The target is a bacterial universal stress protein. Its site comprises a strand near the end of the chain, neighboring helices and the N-terminus.

Target sequence: MYRHLLVPTDGSARADAMVGRAMAFASRIGARVTGLHVLPEYHVLTYRLTSLQDTKGNFTAEAARHADTFLAALSQTAAQAGVPCDTVTATDDHPWQAIIACAQQRECDLIVMSSHGKRGLQALLIGSETHKVLTHSTIPVLVFR

The starting design is a 63-residue minibinder: MSEEEEAIRSLKRALRRAREEGDSEATGIVLKALVALILGEDIDVEYETRPGNGVFVFARERR

This is the structural model for those sequences.
């Protein structure tokens, strides 16, 4: 229990700070980490009437480079903390679905996320993807703000 | 072994038991305690449970 954490990152500065704290936590409990980045789907319908150039190829290649950059930074943070770490890229227009599916497939027992919001009606402002994960996950979720 | 490391080990054991029993409240309480112990005194930690085994722990730097 709590031996395998899922740590999704979108590459933002807030996510990088969350990754640092997640790795420190994982190190202290002796857990390993799967780092996840979710790419959006390429929508052929959006481009079918304007498919005059290699737009899908350019979109996919740039997205892959960004994913590699984000996950390499996550892996470096894990190595610095002495945390065993794998990285995964998933494709889904709904990142919360990919997050839950990845956690289940990899047998993660904790999901670590950050809050995207800066204010709200409550003390806890939560971004829409984080809220969806909290609503649909049977795996416990740790949220850094 | 330090007192902190013994506490972490004890909390991990309690957490495993709570999860195995499907006790979401106990899971939240123990996970909150574990996060607070590890992340230190400058962190406010709270937990929340929801139907369907939803367990959430929120960690925020104290101001």
């Amino acid at each position: 229990m709590y031996r395998h954490l899922l740590v999704p990152t979108d590459g933002s500065a807030r996510a990088d700070a969350m990754v640092g704290r997640a790795m420190a936590f994982a190190s202290r409990i002796g857990a390993r980490v799967t780092g996840l980045h979710v790419l959006p789907e390429y929508h052929v319908l959006t481009y079918r009437l304007t498919s005059l150039q290699d737009t899908k190829g350019n979109f996919t290649a740039e997205a892959a480079r960004h994913a590699d950059t984000f996950l390499a930074a996550l892996s470096q943070t894990a190595a610095q903390a002495g945390v065993p770490c794998d990285t995964v890229t998933a494709t889904d227009d709904h990142p919360w679905q990919a997050i839950i599916a990845c956690a289940q497939q990899r047998e993660c027992d904790l999901i670590v996320m950050s809050s995207h919001g800066k204010r709200g009606l409550q003390a806890l402002l939560i971004g829409s993807e984080t809220h969806k994960v909290l609503t649909h996950s049977t795996i416990p979720v740790l949220v850094f703000r | 072994m330090s007192e902190e490391e013994e506490a972490i080990r004890s909390l991990k054991r309690a957490l495993r038991r709570a999860r195995e029993e499907g006790d979401s409240e106990a899971t939240g309480i123990v996970l909150k305690a574990l996060v607070a112990l590890i992340l230190g005194e400058d962190i406010d930690v709270e937990y929340e449970t929801r139907p369907g085994n939803g367990v959430f722990v929120f960690a925020r730097e104290r101001r």

All structures here are modeled and nothing is measured, so read every outcome as a prediction. Each step mutates the parent, the best design so far.

## Step 1: F58→Y

Problem: Binder F58, in strand 2, rests against target L134, V143 and R145. Is F58→Y a predicted improvement or regression in binding?

Solution: A large regression, with no reliable pose. The added hydroxyl may be hard to accommodate in this particular parent.

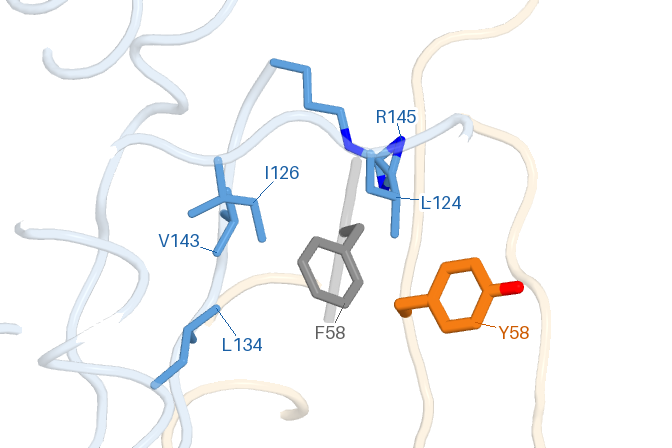
F58→Y near target L134, V143 and R145, with the old side chain gray, the new one orange and target residues blue. These views use one predicted model apiece and draw its polar contacts as dashes; some don't hold up in repeat predictions, and the text doesn't count them.

## Step 2: A59→I

Problem: Binder A59, in strand 2, makes backbone hydrogen bonds with target V143 and R145 and touches F144. How should A59→I rank against the parent?

Solution: Far below it in predicted binding, with no dependable placement. Branched isoleucine probably crowds the paired strands.

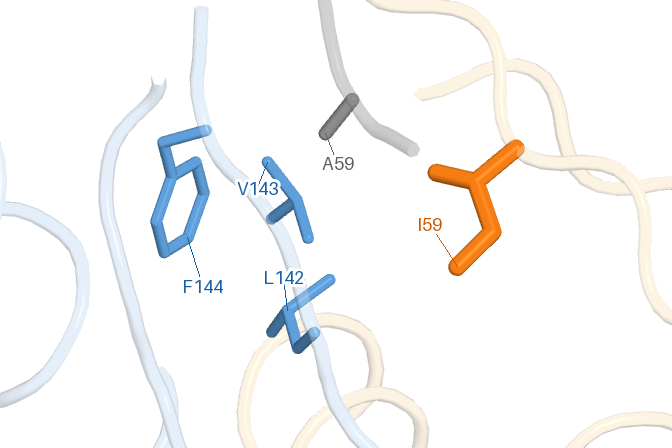
A59→I beside target L142, V143 and F144.

## Step 3: L15→S and N53→F

Problem: Binder L15, in helix 1, contacts target Y2, while N53, in strand 2, grazes target T138. With L15→S and N53→F, does the binder hold on as well?

Solution: No, its predicted hold is far weaker and its pose uncertain. Serine may sacrifice a nonpolar contact, but either mutation could be responsible.

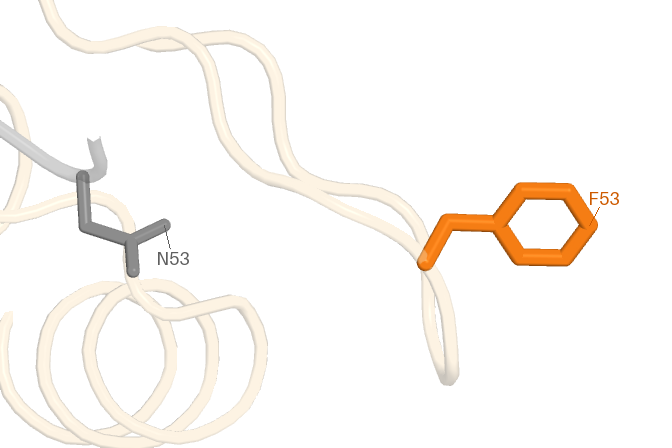
N53→F, with no target residue near enough to draw.

## Step 4: I8→T and R19→E

Problem: In binder helix 1, I8 brushes target R28, and R19 lies against target Y2 and P140. Do I8→T and R19→E improve or worsen predicted binding?

Solution: They worsen it greatly, leaving no trustworthy pose. The charge reversal or threonine's weaker helix preference could contribute.

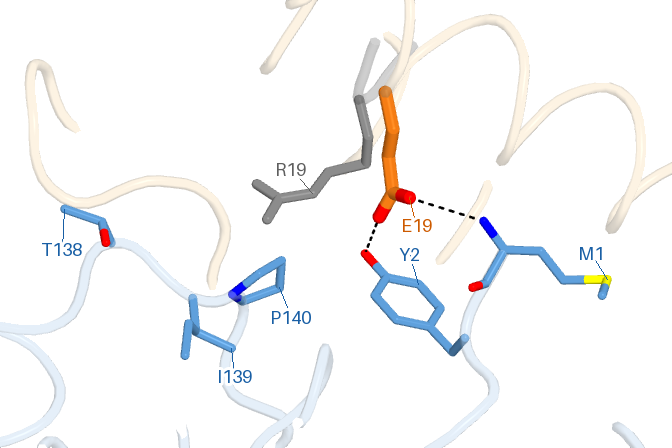
R19→E near target M1, Y2 and P140.

## Step 5: F58→L

Problem: F58→L replaces the binder ring touching target L134, V143 and R145 with a smaller aliphatic group. Where does its predicted binding rank?

Solution: Far below the parent's, without a clear pose. Hydrophobicity alone seems insufficient, and the ring's reach and flat face may matter.

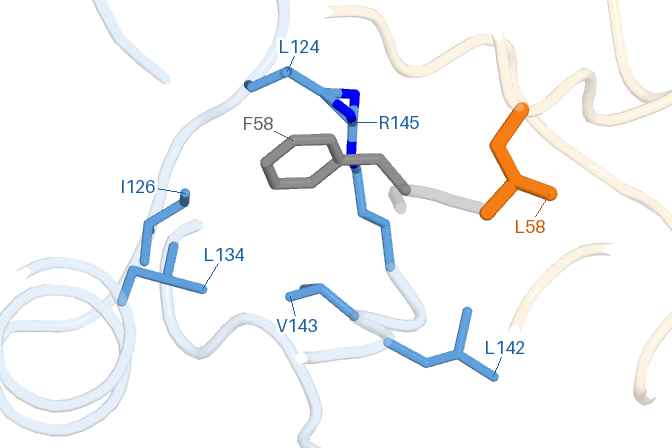
F58→L near target L134, V143 and R145.

## Step 6: K12→Q

Problem: Binder K12, in helix 1, touches target I29 and hydrogen-bonds to its backbone. Does the K12→Q variant hold on as well?

Solution: Yes, it is predicted to hold better and becomes the parent. Neutral glutamine keeps both interactions, so the contacts alone do not explain the gain.

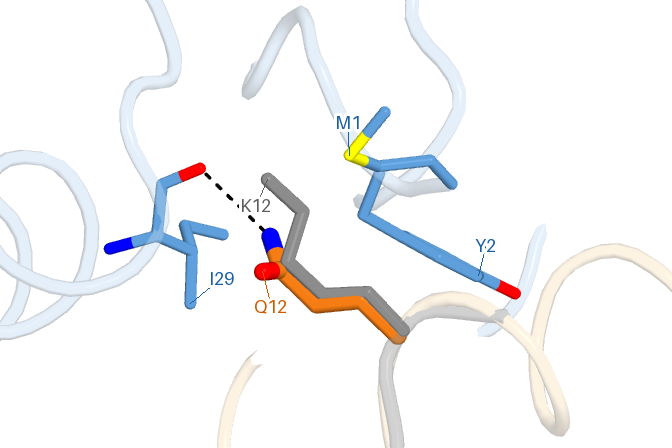
K12→Q beside target M1, Y2 and I29.

## Step 7: V35→W

Problem: Binder V35, in helix 2, sits against target F25 and L142. Is V35→W an improvement or a regression?

Solution: A large predicted regression, with no reliable placement. Tryptophan is probably too bulky for the space valine fills.

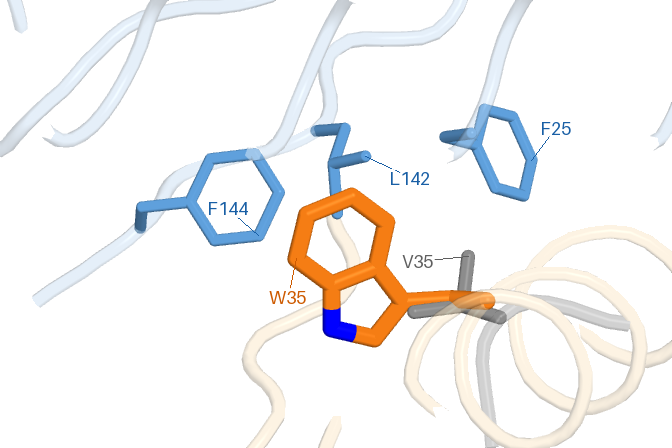
V35→W near target F25, L142 and F144.

## Step 8: F58→N and A59→Y

Problem: Binder F58 contacts target L134, V143 and R145, while A59 lies against target F144. How should F58→N with A59→Y rank?

Solution: Far below the parent in predicted binding, and the pose is uncertain. Ring loss at 58 and crowding at 59 both fit earlier results, though this pair cannot separate them.

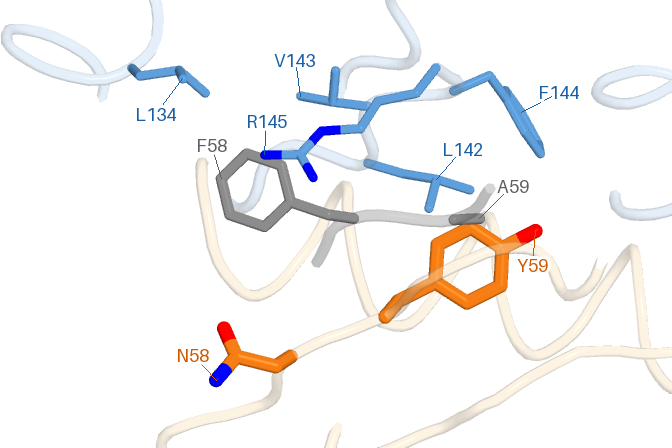
F58→N and A59→Y near target L134, V143, F144 and R145.

## Step 9: F56→V

Problem: Binder F56, in strand 2, touches target L134 and V141. Does the smaller side chain of F56→V preserve the hold?

Solution: Yes, predicted binding even improves, and the mutation is kept. Valine retains both contacts, and binder R50 now meets target L134. Valine's preference for strands, or the room it frees, may help.

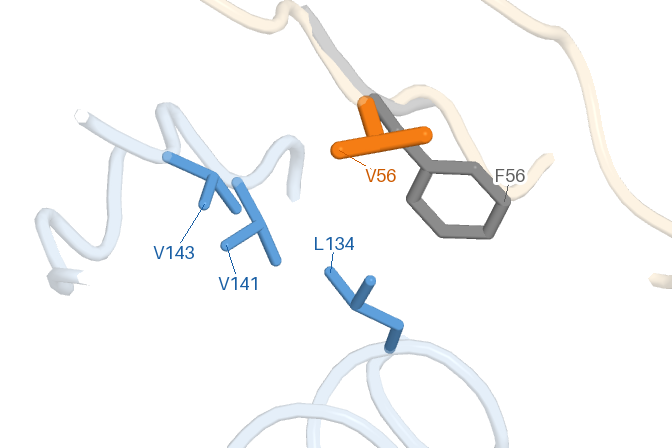
F56→V beside target L134, V141 and V143.

## Step 10: V57→A

Problem: Binder V57, in strand 2, pairs through its backbone with target V141 and V143 and touches L142. Does V57→A help or hurt predicted binding?

Solution: Neither; it performs about on par, and the parent stays. The hydrogen bonds survive, but the L142 contact goes, as does binder V55's contact with target P140. Binder L31 reaches target L110, perhaps compensating.

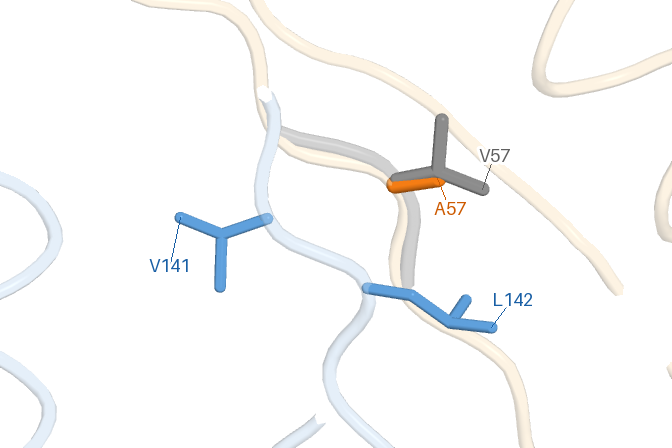
V57→A beside target V141 and L142.

## Step 11: L15→A and I43→L

Problem: Binder L15 leans on target Y2, while I43, in strand 1, has no steady target contact. Where does L15→A with I43→L rank?

Solution: Above the parent in predicted binding, so both carry forward. A15 touches target M1 and Y2, and L43 reaches target R21. Binder L31 gains target Y2 and L110, while binder L34 trades target I29 for Y2. Alanine may let helix 2 settle closer, but neither mutation can be credited alone.

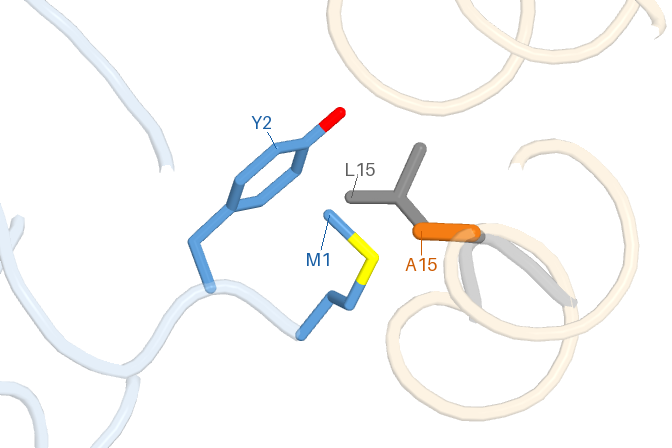
L15→A beside target M1 and Y2.

## Step 12: R50→K

Problem: Binder R50, in strand 1, rests on target L134. Does the R50→K variant hold on as well?

Solution: Yes, about as well by prediction, and the parent stays. Lysine only skims L134, suggesting that close packing here adds little.

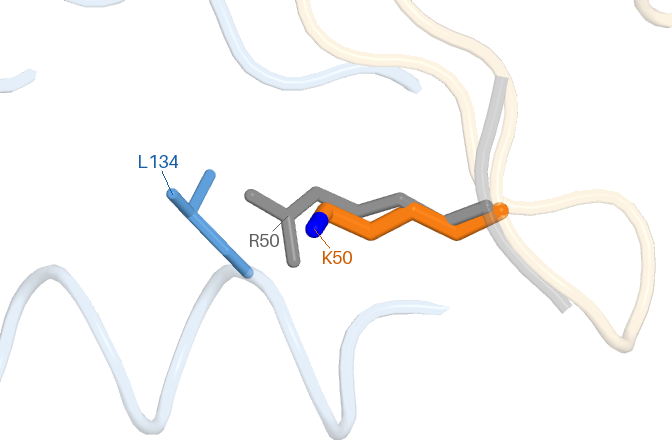
R50→K beside target L134.

## Step 13: R9→Y and Q12→F

Problem: In binder helix 1, R9 grazes target R28 and I29, while Q12 now touches target M1 and I29 and hydrogen-bonds to both backbones. Is R9→Y with Q12→F an improvement or a regression?

Solution: A predicted regression. Y9 makes no steady contact, F12 keeps only the I29 packing, and binder I8 loses target R28. Phenylalanine's inability to form those hydrogen bonds is a plausible cause, though R9→Y may contribute.

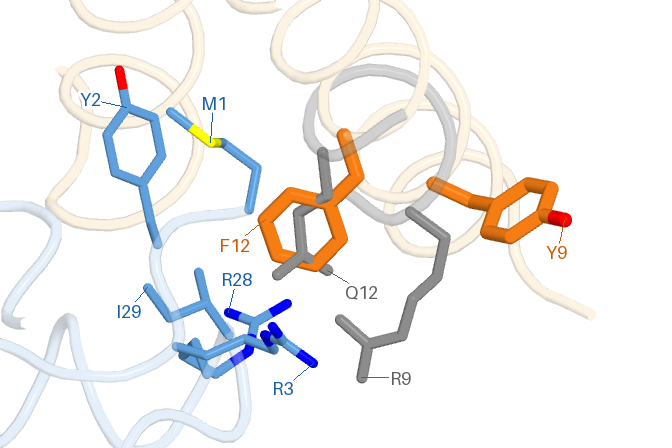
R9→Y and Q12→F near target M1, R28 and I29.

## Step 14: A26→R and T27→V

Problem: In binder helix 2, A26 has no lasting target contact, and T27 lightly touches target Y2 and P140. How should A26→R with T27→V rank?

Solution: About level in predicted binding, so neither is kept. Their contacts are unchanged, suggesting that both positions are peripheral.

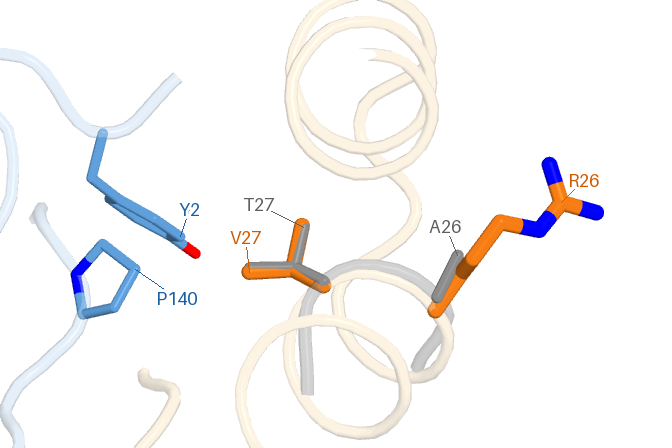
A26→R and T27→V with target Y2 and P140.

## Step 15: F58→Y

Problem: In the current parent, binder F58 contacts target I126, V143 and R145. Does F58→Y preserve the hold here?

Solution: Yes, predicted binding is about equal, and the parent stays. Tyrosine keeps all three contacts. The ring now meets I126 instead of L134, which may leave more room for the hydroxyl than in step 1.

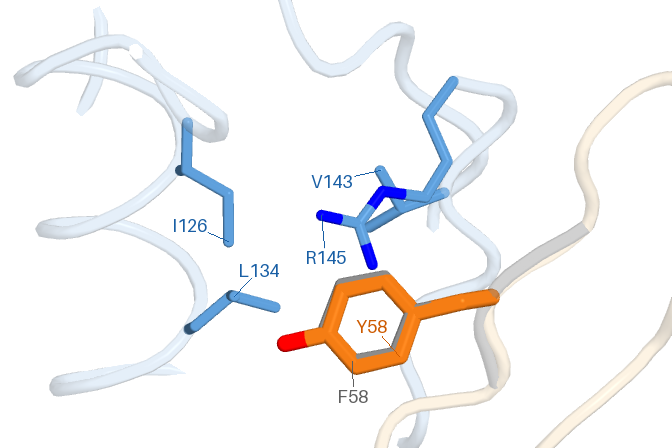
F58→Y near target I126, L134, V143 and R145.

## Step 16: Q12→K and R60→Y

Problem: Binder Q12 hydrogen-bonds to target M1 and I29, while R60, in strand 2, lies against the similarly charged target R145. Do Q12→K and R60→Y improve or worsen predicted binding?

Solution: Neither; the variant is roughly on par and is not kept. K12 retains only the I29 hydrogen bond, while Y60 touches R145 without charge repulsion. Binder L43 gains target F144, and binder E61 stops packing against target R21. Given step 6, a loss at 12 may offset a gain at 60.

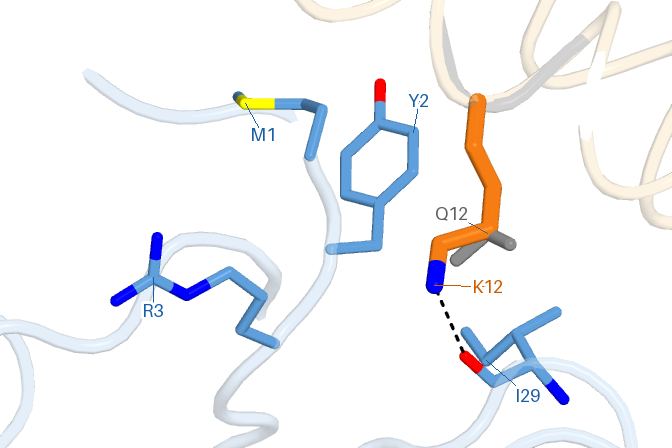
Q12→K near target M1, R3 and I29.

## What this target wants

The best design carries K12→Q, L15→A, I43→L and F56→V. It is predicted to bind far better than the start, with a confidently modeled interface.

Final sequence: MSEEEEAIRSLQRAARRAREEGDSEATGIVLKALVALILGEDLDVEYETRPGNGVVVFARERR

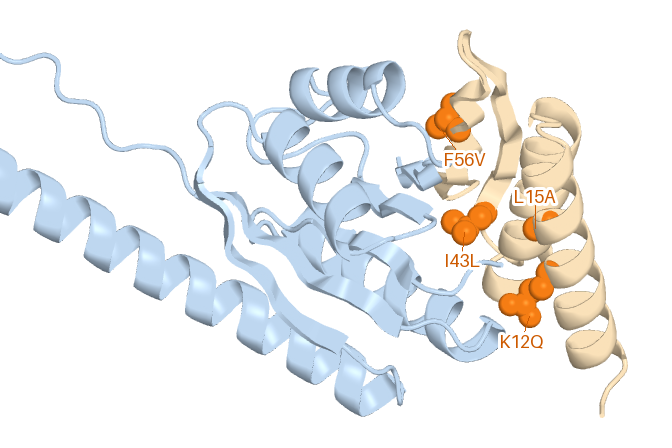
The final complex, with the target pale blue, the binder pale orange and side chains that differ from the start as orange spheres.

The predictions favor a binder strand whose positions 55, 57 and 59 pair with the backbone of target V141, V143 and R145. They prefer valine over phenylalanine at 56, an aromatic ring at 58 and small alanine at 59, while 57 accepts valine or alanine.

In the favored models, nonpolar binder L34, V35, I38 and L39 cover target F25, and binder Q12 offers a neutral amide to the backbones of target M1 and I29. Binder A15 and L43 are favored as a pair, and acidic E4 and E61 form salt bridges with target R28 and R21, respectively.

The predictions argue against bulk at binder positions 35 and 59 and against losing the ring at 58, where tyrosine's fit depends on context. Serine at 15, glutamate at 19 and phenylalanine at 12 also look unfavorable, although each appears only alongside another mutation.